The starting design is a 73-residue minibinder set against a PqqD family protein from a Leptospiraceae bacterium.

Target: MNQVMQNKAITPETIFKAGQDVSWREVDGQVVCMHLDNGEYFTLNGAAGVVWRSVLDGKNIHETAEQLKETYGIEAERAATDAQNFVRDLLESGLIEPAA

Starting binder: MKKYRITESILLGPDGDSSPEKIKEILKNAKDADIFVIDLKDDDTMTVLAIVKATIDGKERVYKFLNKLKRVN

Predicted complex (target, then binder):
């Protein structure tokens, strides 16, 4: 109803970039992310790490779901749900934001 | 995804002042960081060397922090 707070809609075609003031490094198969402004750290392993690498490569949610399906051999519907959930978690943590 | 927060932060240099105010000033002006995990023995705690590049008073400096972190989720 109120559209003033509307950000760009998140769709399977949305692409993302790292959040403002986020630094990250890969360490021993994990992604460690740091918010520079508040000192919050995150570790992303397994599927969360795959999603991180995929979205930072410029892949959209649909392509990221395909990456999960290929990597873990899961069904397409499960991969799509997992990709959406991981992307939501990254967005809510401020680790990524929509690019355009 | 595991979330951690700093429980202790020690500024190793170049300044000897590890006051919370100095650390906040450095992080507020940070534009890049390298992160090296020193100890991740279990899922509850992590020790990290953070090498932070910050510009303060127009001068870019590299600061090193030893950060102890505790999982919060």
């Amino acid at each position: 109803m109120n559209q003033v707070m509307q950000n760009k809609a998140i769709t399977p075609e949305t692409i993302f970039k790292a959040g403002q003031d986020v630094s990250w490094r890969e360490v021993d198969g994990q992604v460690v992310c740091m918010h520079l402004d508040n000192g919050e750290y995150f570790t992303l392993n397994g599927a969360a790490g795959v999603v991180w690498r995929s979205v930072l490569d410029g892949k959209n949610i649909h392509e990221t779901a395909e990456q999960l399906k290929e990597t873990y051999g899961i069904e397409a519907e499960r991969a799509a749900t997992d990709a959406q959930n991981f992307v939501r978690d990254l967005l809510e943590s401020g680790l990524i934001e929509p690019a355009a | 995804m595991k979330k951690y927060r700093i429980t202790e932060s020690i500024l190793l240099g170049p300044d000897g002042d590890s006051s919370p105010e100095k650390i906040k000033e450095i992080l507020k002006n940070a534009k890049d960081a390298d992160i090296f995990v020193i100890d991740l023995k279990d899922d509850d705690t992590m020790t990290v060397l953070a090498i932070v590049k910050a510009t303060i008073d127009g001068k870019e400096r590299v600061y090193k922090f030893l950060n102890k972190l505790k999982r919060v989720n």

The binder's first strand pairs with a target strand through backbone hydrogen bonds, binder Lys2 to target Thr43 and binder Tyr4 to target Tyr41. Several binder side chains gather around that tyrosine, while the second strand reaches the target's Ser23 and Arg25. Every structure and outcome described here is computed, and none is measured. Each mutant is compared with the parent sequence, meaning the best design so far.

What happens with Y4H/I35L/V37L/L69Q? The binder's Tyr4, Ile35 and Leu69 all lie against target Tyr41, and its Val37 meets target Val27.

Prediction: Computed binding goes down sharply, and no reliable complex emerges. Disturbing three neighbours of Tyr41 at once may be too much, though no single change can be blamed.

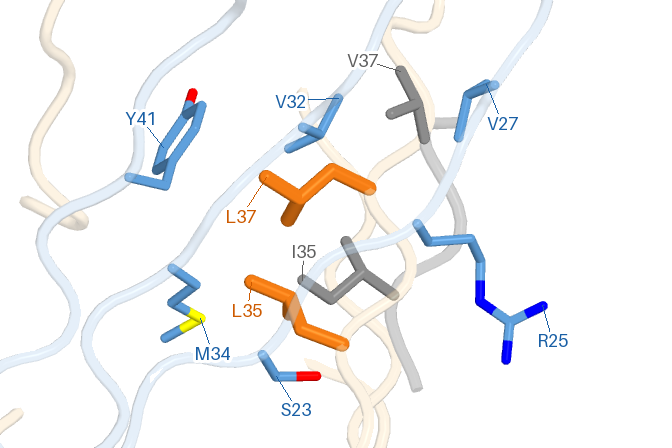
I35L and V37L near target Val27, Val32, Met34 and Tyr41, with old side chains gray, new ones orange and target residues blue. Dashes in these pictures mark polar contacts in a single prediction; the text follows the consensus of the predictions, so the two can differ.

How does M1I/L27M/D34Y/L40M fare? Binder Met1 rests on the target's Phe42, Leu44 and Asp89, and binder Asp34 forms a salt bridge with target Arg25. The two leucines only graze the target.

Prediction: The mutant scores below the parent sequence. Ile1 adds a contact with target Leu90, but Tyr34 finds no lasting partner, so the lost salt bridge is a plausible cost.

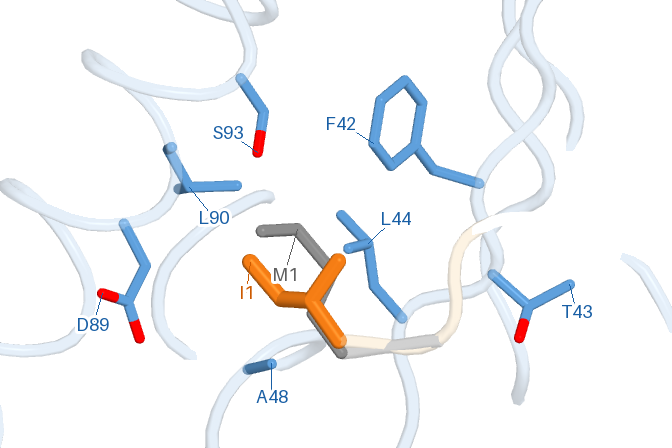
M1I beside target Phe42, Leu44, Asp89 and Leu90.

What about K3I/K31N/D32P/D34S? Binder Lys3 lies on target Phe42 and pairs with Glu40, while binder Asp34 pairs with Arg25. The binder's Lys31 and Asp32 brush target Leu36.

Prediction: The set is predicted to be very harmful, leaving the binder's placement uncertain. Removing two salt bridges and putting proline in a strand could each contribute.

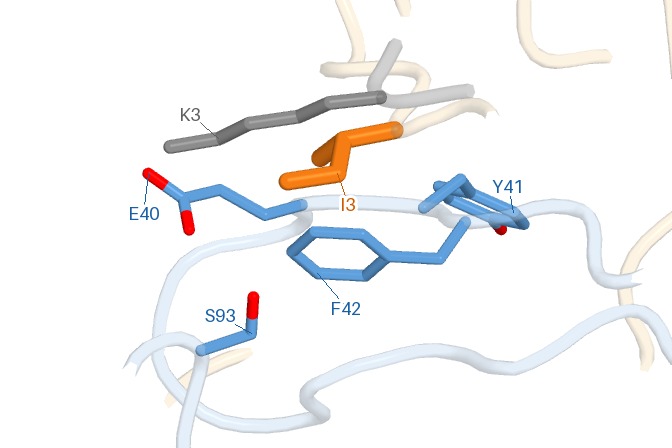
K3I, laid onto the earlier design's pose, near target Glu40 and Phe42.

Now take A33L/D34N. Binder Ala33 hydrogen-bonds through its backbone to target Ser23, next to the bridge from Asp34 to target Arg25. Which way does it go?

Prediction: Computed binding goes down. Leu33 lies against target Ser23 and Met34 without the backbone bond, and Asn34 keeps only a hydrogen bond to Arg25. The added packing apparently fails to repay the weakened polar links.

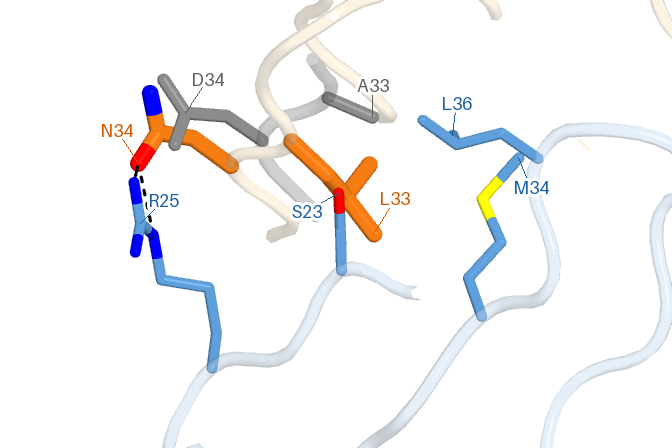
A33L and D34N with target Ser23, Arg25 and Met34.

What does K2N/L27V/A33P/L69F do? The binder's Lys2 and Ala33 make backbone bonds to target Thr43 and Ser23, its Leu27 skims target Leu36, and its Leu69 touches Tyr41.

Prediction: It scores far below the parent sequence, with no dependable docking. Proline lacks a backbone NH and may disrupt the second strand, but it is one suspect among four.

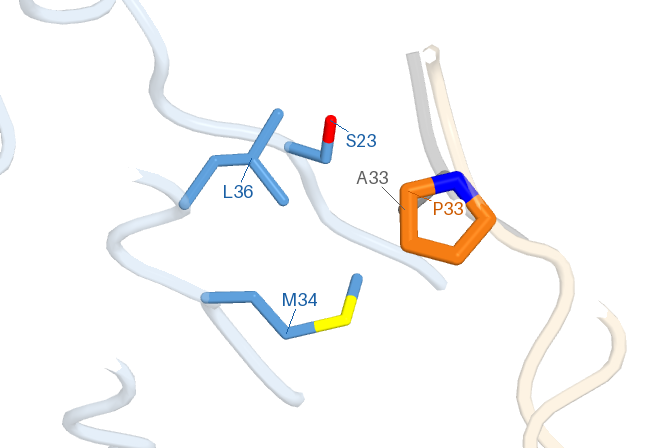
A33P near target Ser23, Met34 and Leu36.

Where does L40D/N67Q land? Binder Leu40 sits in a loop, just reaching target Gln30, and binder Asn67 hydrogen-bonds to target Tyr41.

Prediction: The pair is predicted to be helpful and joins the parent sequence. Gln67 keeps the bond to Tyr41, Asp40 has no stable contact, and binder Asp32 gains a hydrogen bond to target Ser23. Glutamine's longer reach may suit the tyrosine, but neither change is tested alone.

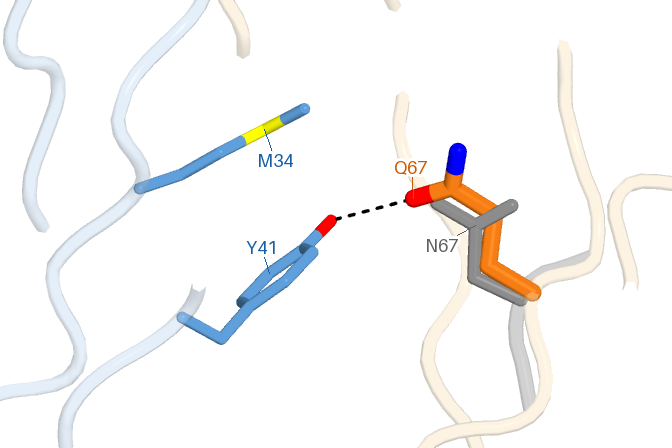
N67Q beside target Met34 and Tyr41.

Does I6L matter? Binder Ile6, on the first strand, lies against target Gly39 and Tyr41.

Prediction: It is predicted to be harmless, scoring about level, and the parent sequence stays. Leu6 only brushes Gly39, while binder Asp32 picks up a salt bridge to target Arg25. Close packing from position 6 onto Tyr41 seems dispensable.

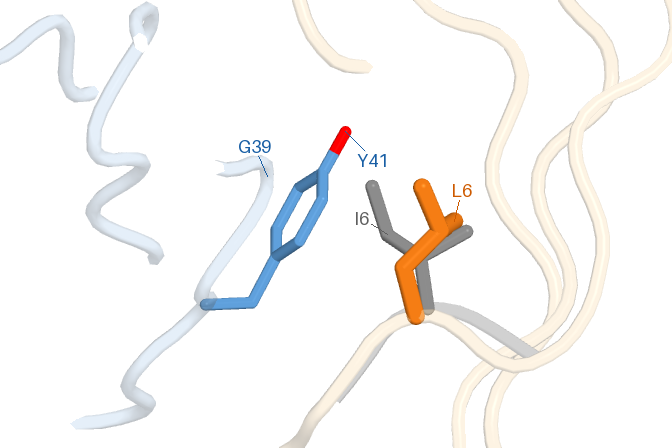
I6L next to target Gly39 and Tyr41.

Consider K3L/M46F. Binder Lys3 contacts target Phe42 and bridges to Glu40, and binder Met46 rests on target Thr43. What follows?

Prediction: Computed binding goes down steeply. Leu3 keeps Phe42 but loses Glu40, and Phe46 hardly reaches Thr43. Lysine offers both a greasy stem and a charged tip, and leucine can replace only the stem, although the phenylalanine may share the blame.

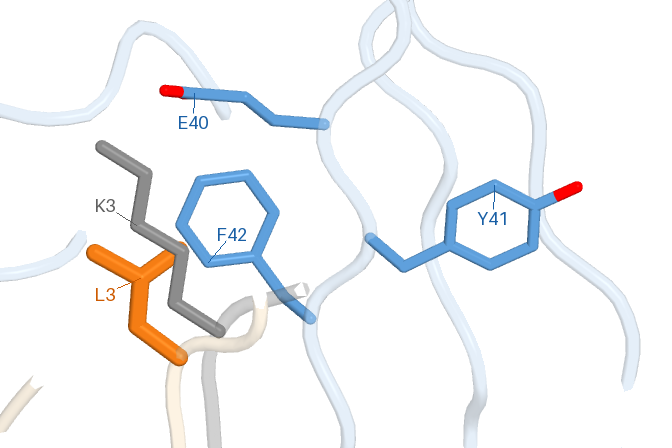
K3L with target Glu40 and Phe42.

And M1E by itself? Binder Met1 lies on the target's Phe42, Leu44 and Asp89.

Prediction: This change is predicted to be very harmful. Glu1 still touches Phe42 and Leu44 and adds a hydrogen bond to target Ser93, but it brings a negative charge close to Asp89. Repulsion and the cost of placing a charge against hydrophobic residues probably outweigh the new bond.

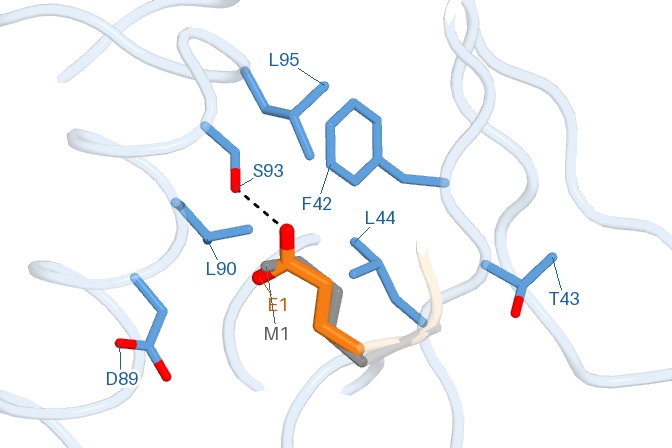
M1E among target Phe42, Leu44, Asp89 and Ser93.

What comes of M1I/A33Q/I35E/L69V? Binder Met1 covers the target's Phe42 patch, and binder Ala33 bonds to Ser23. The binder's Ile35 and Leu69 flank target Tyr41, with Ile35 also touching Val32.

Prediction: The mutant scores far below the parent sequence and yields no trustworthy pose. Glutamate at the hydrophobic position 35 is a likely problem, though it is not isolated.

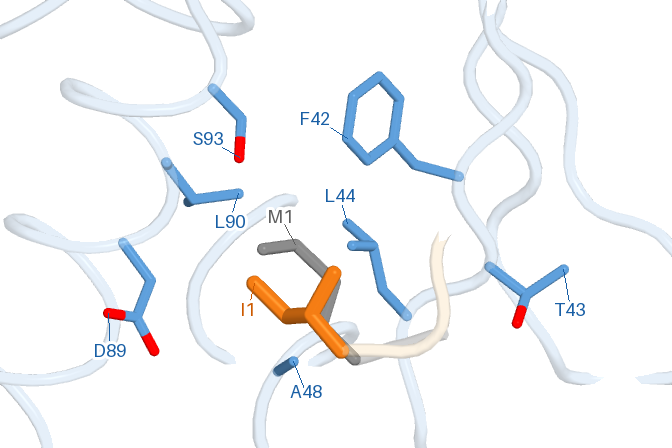
M1I near target Phe42, Leu44 and Asp89.

What if the only change is A30G? Binder Ala30 sits in a loop, against target Leu36.

Prediction: Computed binding goes up, and Gly30 enters the parent sequence. Glycine only grazes target Asp21 and Leu36, but binder Val52 now meets Leu36 and binder Asp32 bridges to target Arg25. Dropping the methyl group may let the neighbouring parts settle closer.

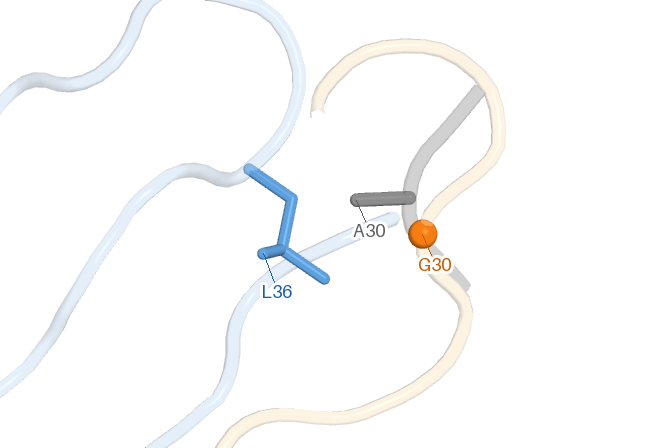
A30G beside target Leu36.

How about M1L/L69Y? Binder Met1 touches target Phe42, Leu44 and Asp89, and binder Leu69 leans on target Tyr41.

Prediction: Together they are predicted to be very harmful. Leu1 retains only Phe42. Tyr69 reaches target Met34 as well as Tyr41, but binder Asp32 loses its bond to Ser23. A poorer fit at position 1 or a shift caused by the larger ring could be responsible.

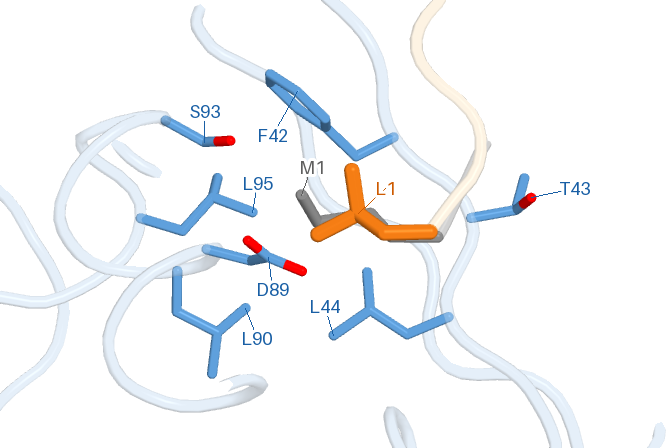
M1L with target Phe42, Leu44 and Asp89.

Next is M1Y/V37L, which replaces binder Met1 on the target's Phe42 patch and binder Val37 on target Val27. What do two larger side chains do?

Prediction: Computed binding goes down a long way. Tyr1 keeps methionine's partners and hydrogen-bonds to target Ser93, while Leu37 adds target Val32. These contacts do not explain the drop.

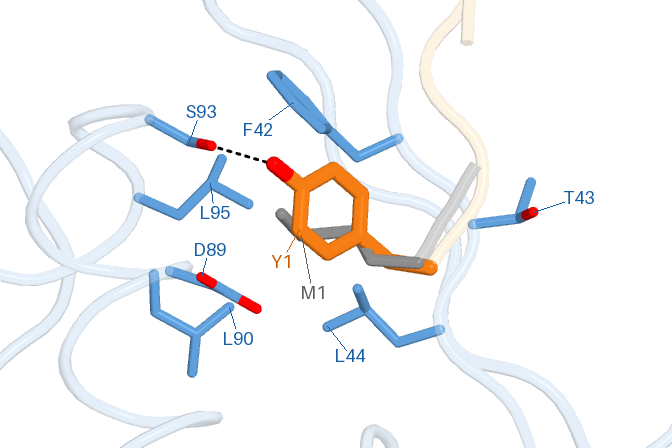
M1Y near target Phe42, Leu44, Asp89 and Ser93.

What does A33I do alone? In the parent sequence, the backbone of binder Ala33 bonds to both Ser23 and Arg25 of the target.

Prediction: It scores below the parent sequence. Ile33 gains packing on target Met34 and Leu36 but keeps only the Arg25 bond. Binder Asp32 loses both its polar links, and binder Val52 leaves Leu36. The extra bulk seems to displace this stretch.

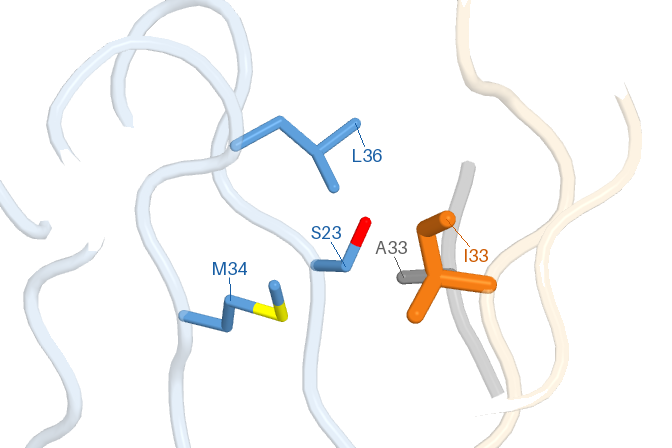
A33I with target Ser23, Met34 and Leu36.

And G30I? Binder Gly30 lies lightly against target Asp21 and Leu36.

Prediction: Computed binding goes down. Ile30 packs against Leu36, but binder Val52 loses that contact, and the binder's Asp32 and Ala33 both let go of target Arg25. Glycine outscores both alanine and isoleucine here, suggesting that room for the neighbours matters more than direct contact.

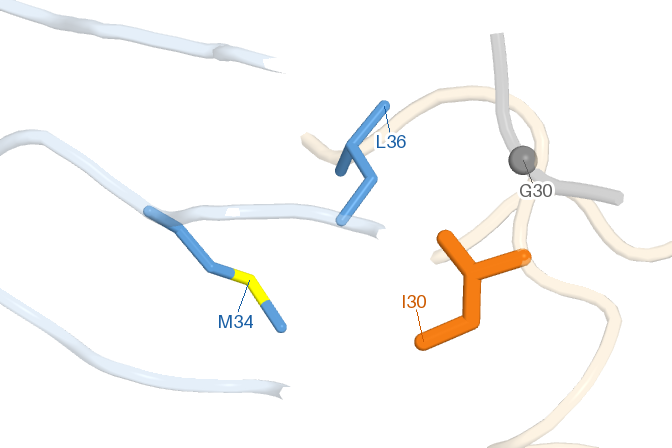
G30I near target Met34 and Leu36.

What is the effect of K2S/I6E/A33V/I35L? The binder's Lys2 bonds to target Thr43, its Ile6 touches Gly39 and Tyr41, its Ala33 bonds to Ser23 and Arg25, and its Ile35 meets Val32 and Tyr41.

Prediction: The combination is predicted to be very harmful. Ser2 preserves the backbone bond, Glu6 scarcely touches the target, and Leu35 trades target Val32 for Met34. Val33 loses both backbone bonds, and binder Asp32 loses its links too. This echoes A33I, though the other changes may contribute.

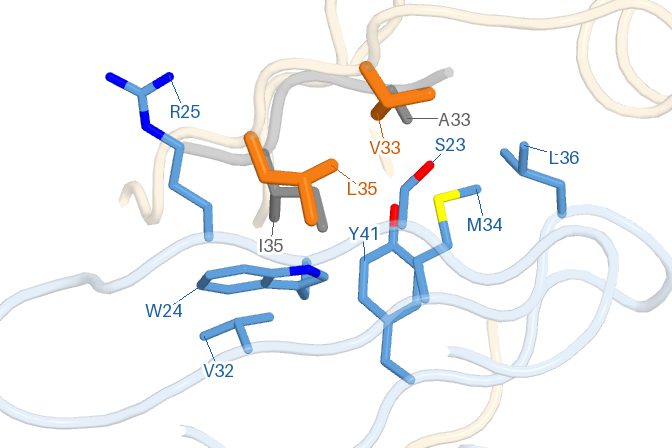
I35L and A33V among target Ser23, Arg25, Val32, Met34 and Tyr41.

What happens with A33G, which takes the methyl group from the binder residue bonded to target Ser23 and Arg25?

Prediction: The mutant scores far below the parent sequence. Gly33 holds only Ser23, and binder Asp32 loses both Ser23 and Arg25. Glycine probably makes the strand too flexible, so alanine seems to steady the backbone without crowding it.

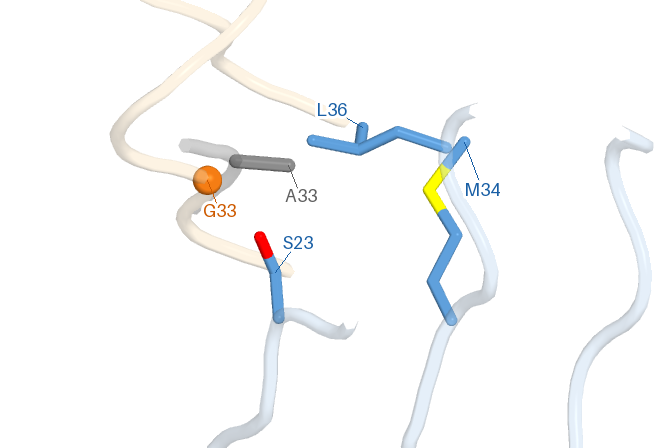
A33G beside target Ser23, Met34 and Leu36.

How does I6P/D40Q/T45D/Y63F compare? Binder Ile6 touches target Gly39 and Tyr41, binder Asp40 brushes target Gln30, and the binder's Thr45 and Tyr63 have no regular contact.

Prediction: Computed binding goes up, and all four changes pass into the parent sequence. Pro6 rests on Gly39, Gln40 hydrogen-bonds to Gln30, and binder Arg5 now packs against target Glu40. Asp45 and Phe63 still have no steady partner. The new bond or a stiffer backbone may help, but the credit cannot be divided.

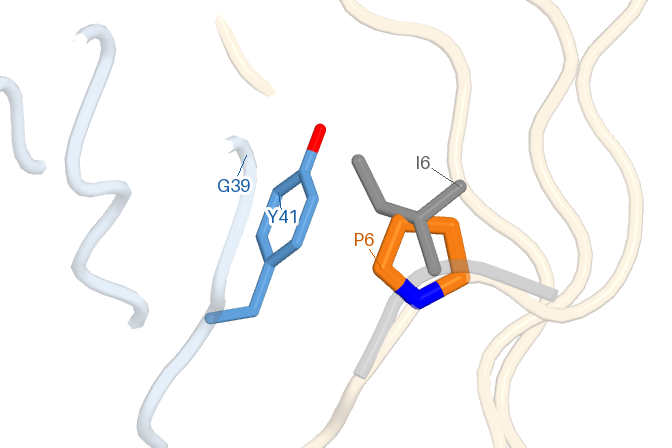
I6P next to target Gly39 and Tyr41.

What about Y4H/L27I/D34E/Q67W? The binder's Tyr4 lies on target Tyr41 and Thr43, its Leu27 skims Leu36, its Asp34 bridges to Arg25, and its Gln67 bonds to Tyr41.

Prediction: This mutant is predicted to be very harmful. His4 keeps its backbone bond but loses Thr43. Ile27 packs on target Leu36 and Asp37, and Trp67 swaps its hydrogen bond for packing on target Met34, Asn38 and Gly39. The binder's Glu34, Asp32 and Ala33 all lose their bonds to Arg25, a plausible cause of the fall.

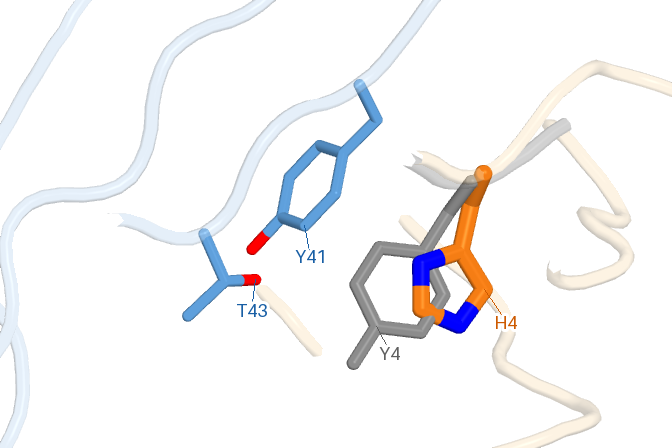
Y4H with target Tyr41 and Thr43.

The best design overall is therefore the I6P/D40Q/T45D/Y63F mutant, which also carries A30G and N67Q. It scores far above the starting design, with a confidently predicted interface.

Final binder: MKKYRPTESILLGPDGDSSPEKIKEILKNGKDADIFVIDQKDDDDMTVLAIVKATIDGKERVFKFLQKLKRVN

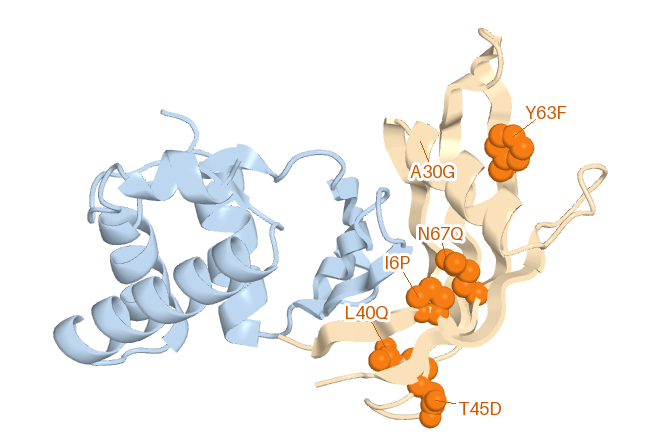
The final complex, with the target pale blue, the binder pale orange and side chains that differ from the start as orange spheres.

What does this target want from a binder? The predictions favor backbone pairing from binder positions 2 and 4 to target Thr43 and Tyr41. They favor surrounding Tyr41 with the binder's hydrophobic Tyr4, Ile35, Val48 and Leu69, plus a hydrogen bond from Gln67. The binder's Lys3 and Arg5 supply positive charge for target Glu40, and its Asp32 and Asp34 supply negative charge for target Arg25, although several of these preferences rest only on combined changes.

Single changes give the clearest guidance. At binder position 1, uncharged methionine is favored over glutamate beside target Phe42, Leu44 and Asp89. Glycine is favored at position 30, and alanine at position 33, where both isoleucine and glycine score lower. Position 6 is more forgiving. The predictions argue against an acid near target Asp89, against giving up the salt bridges, and against bulk that gains packing at the cost of the bonds to target Ser23 and Arg25.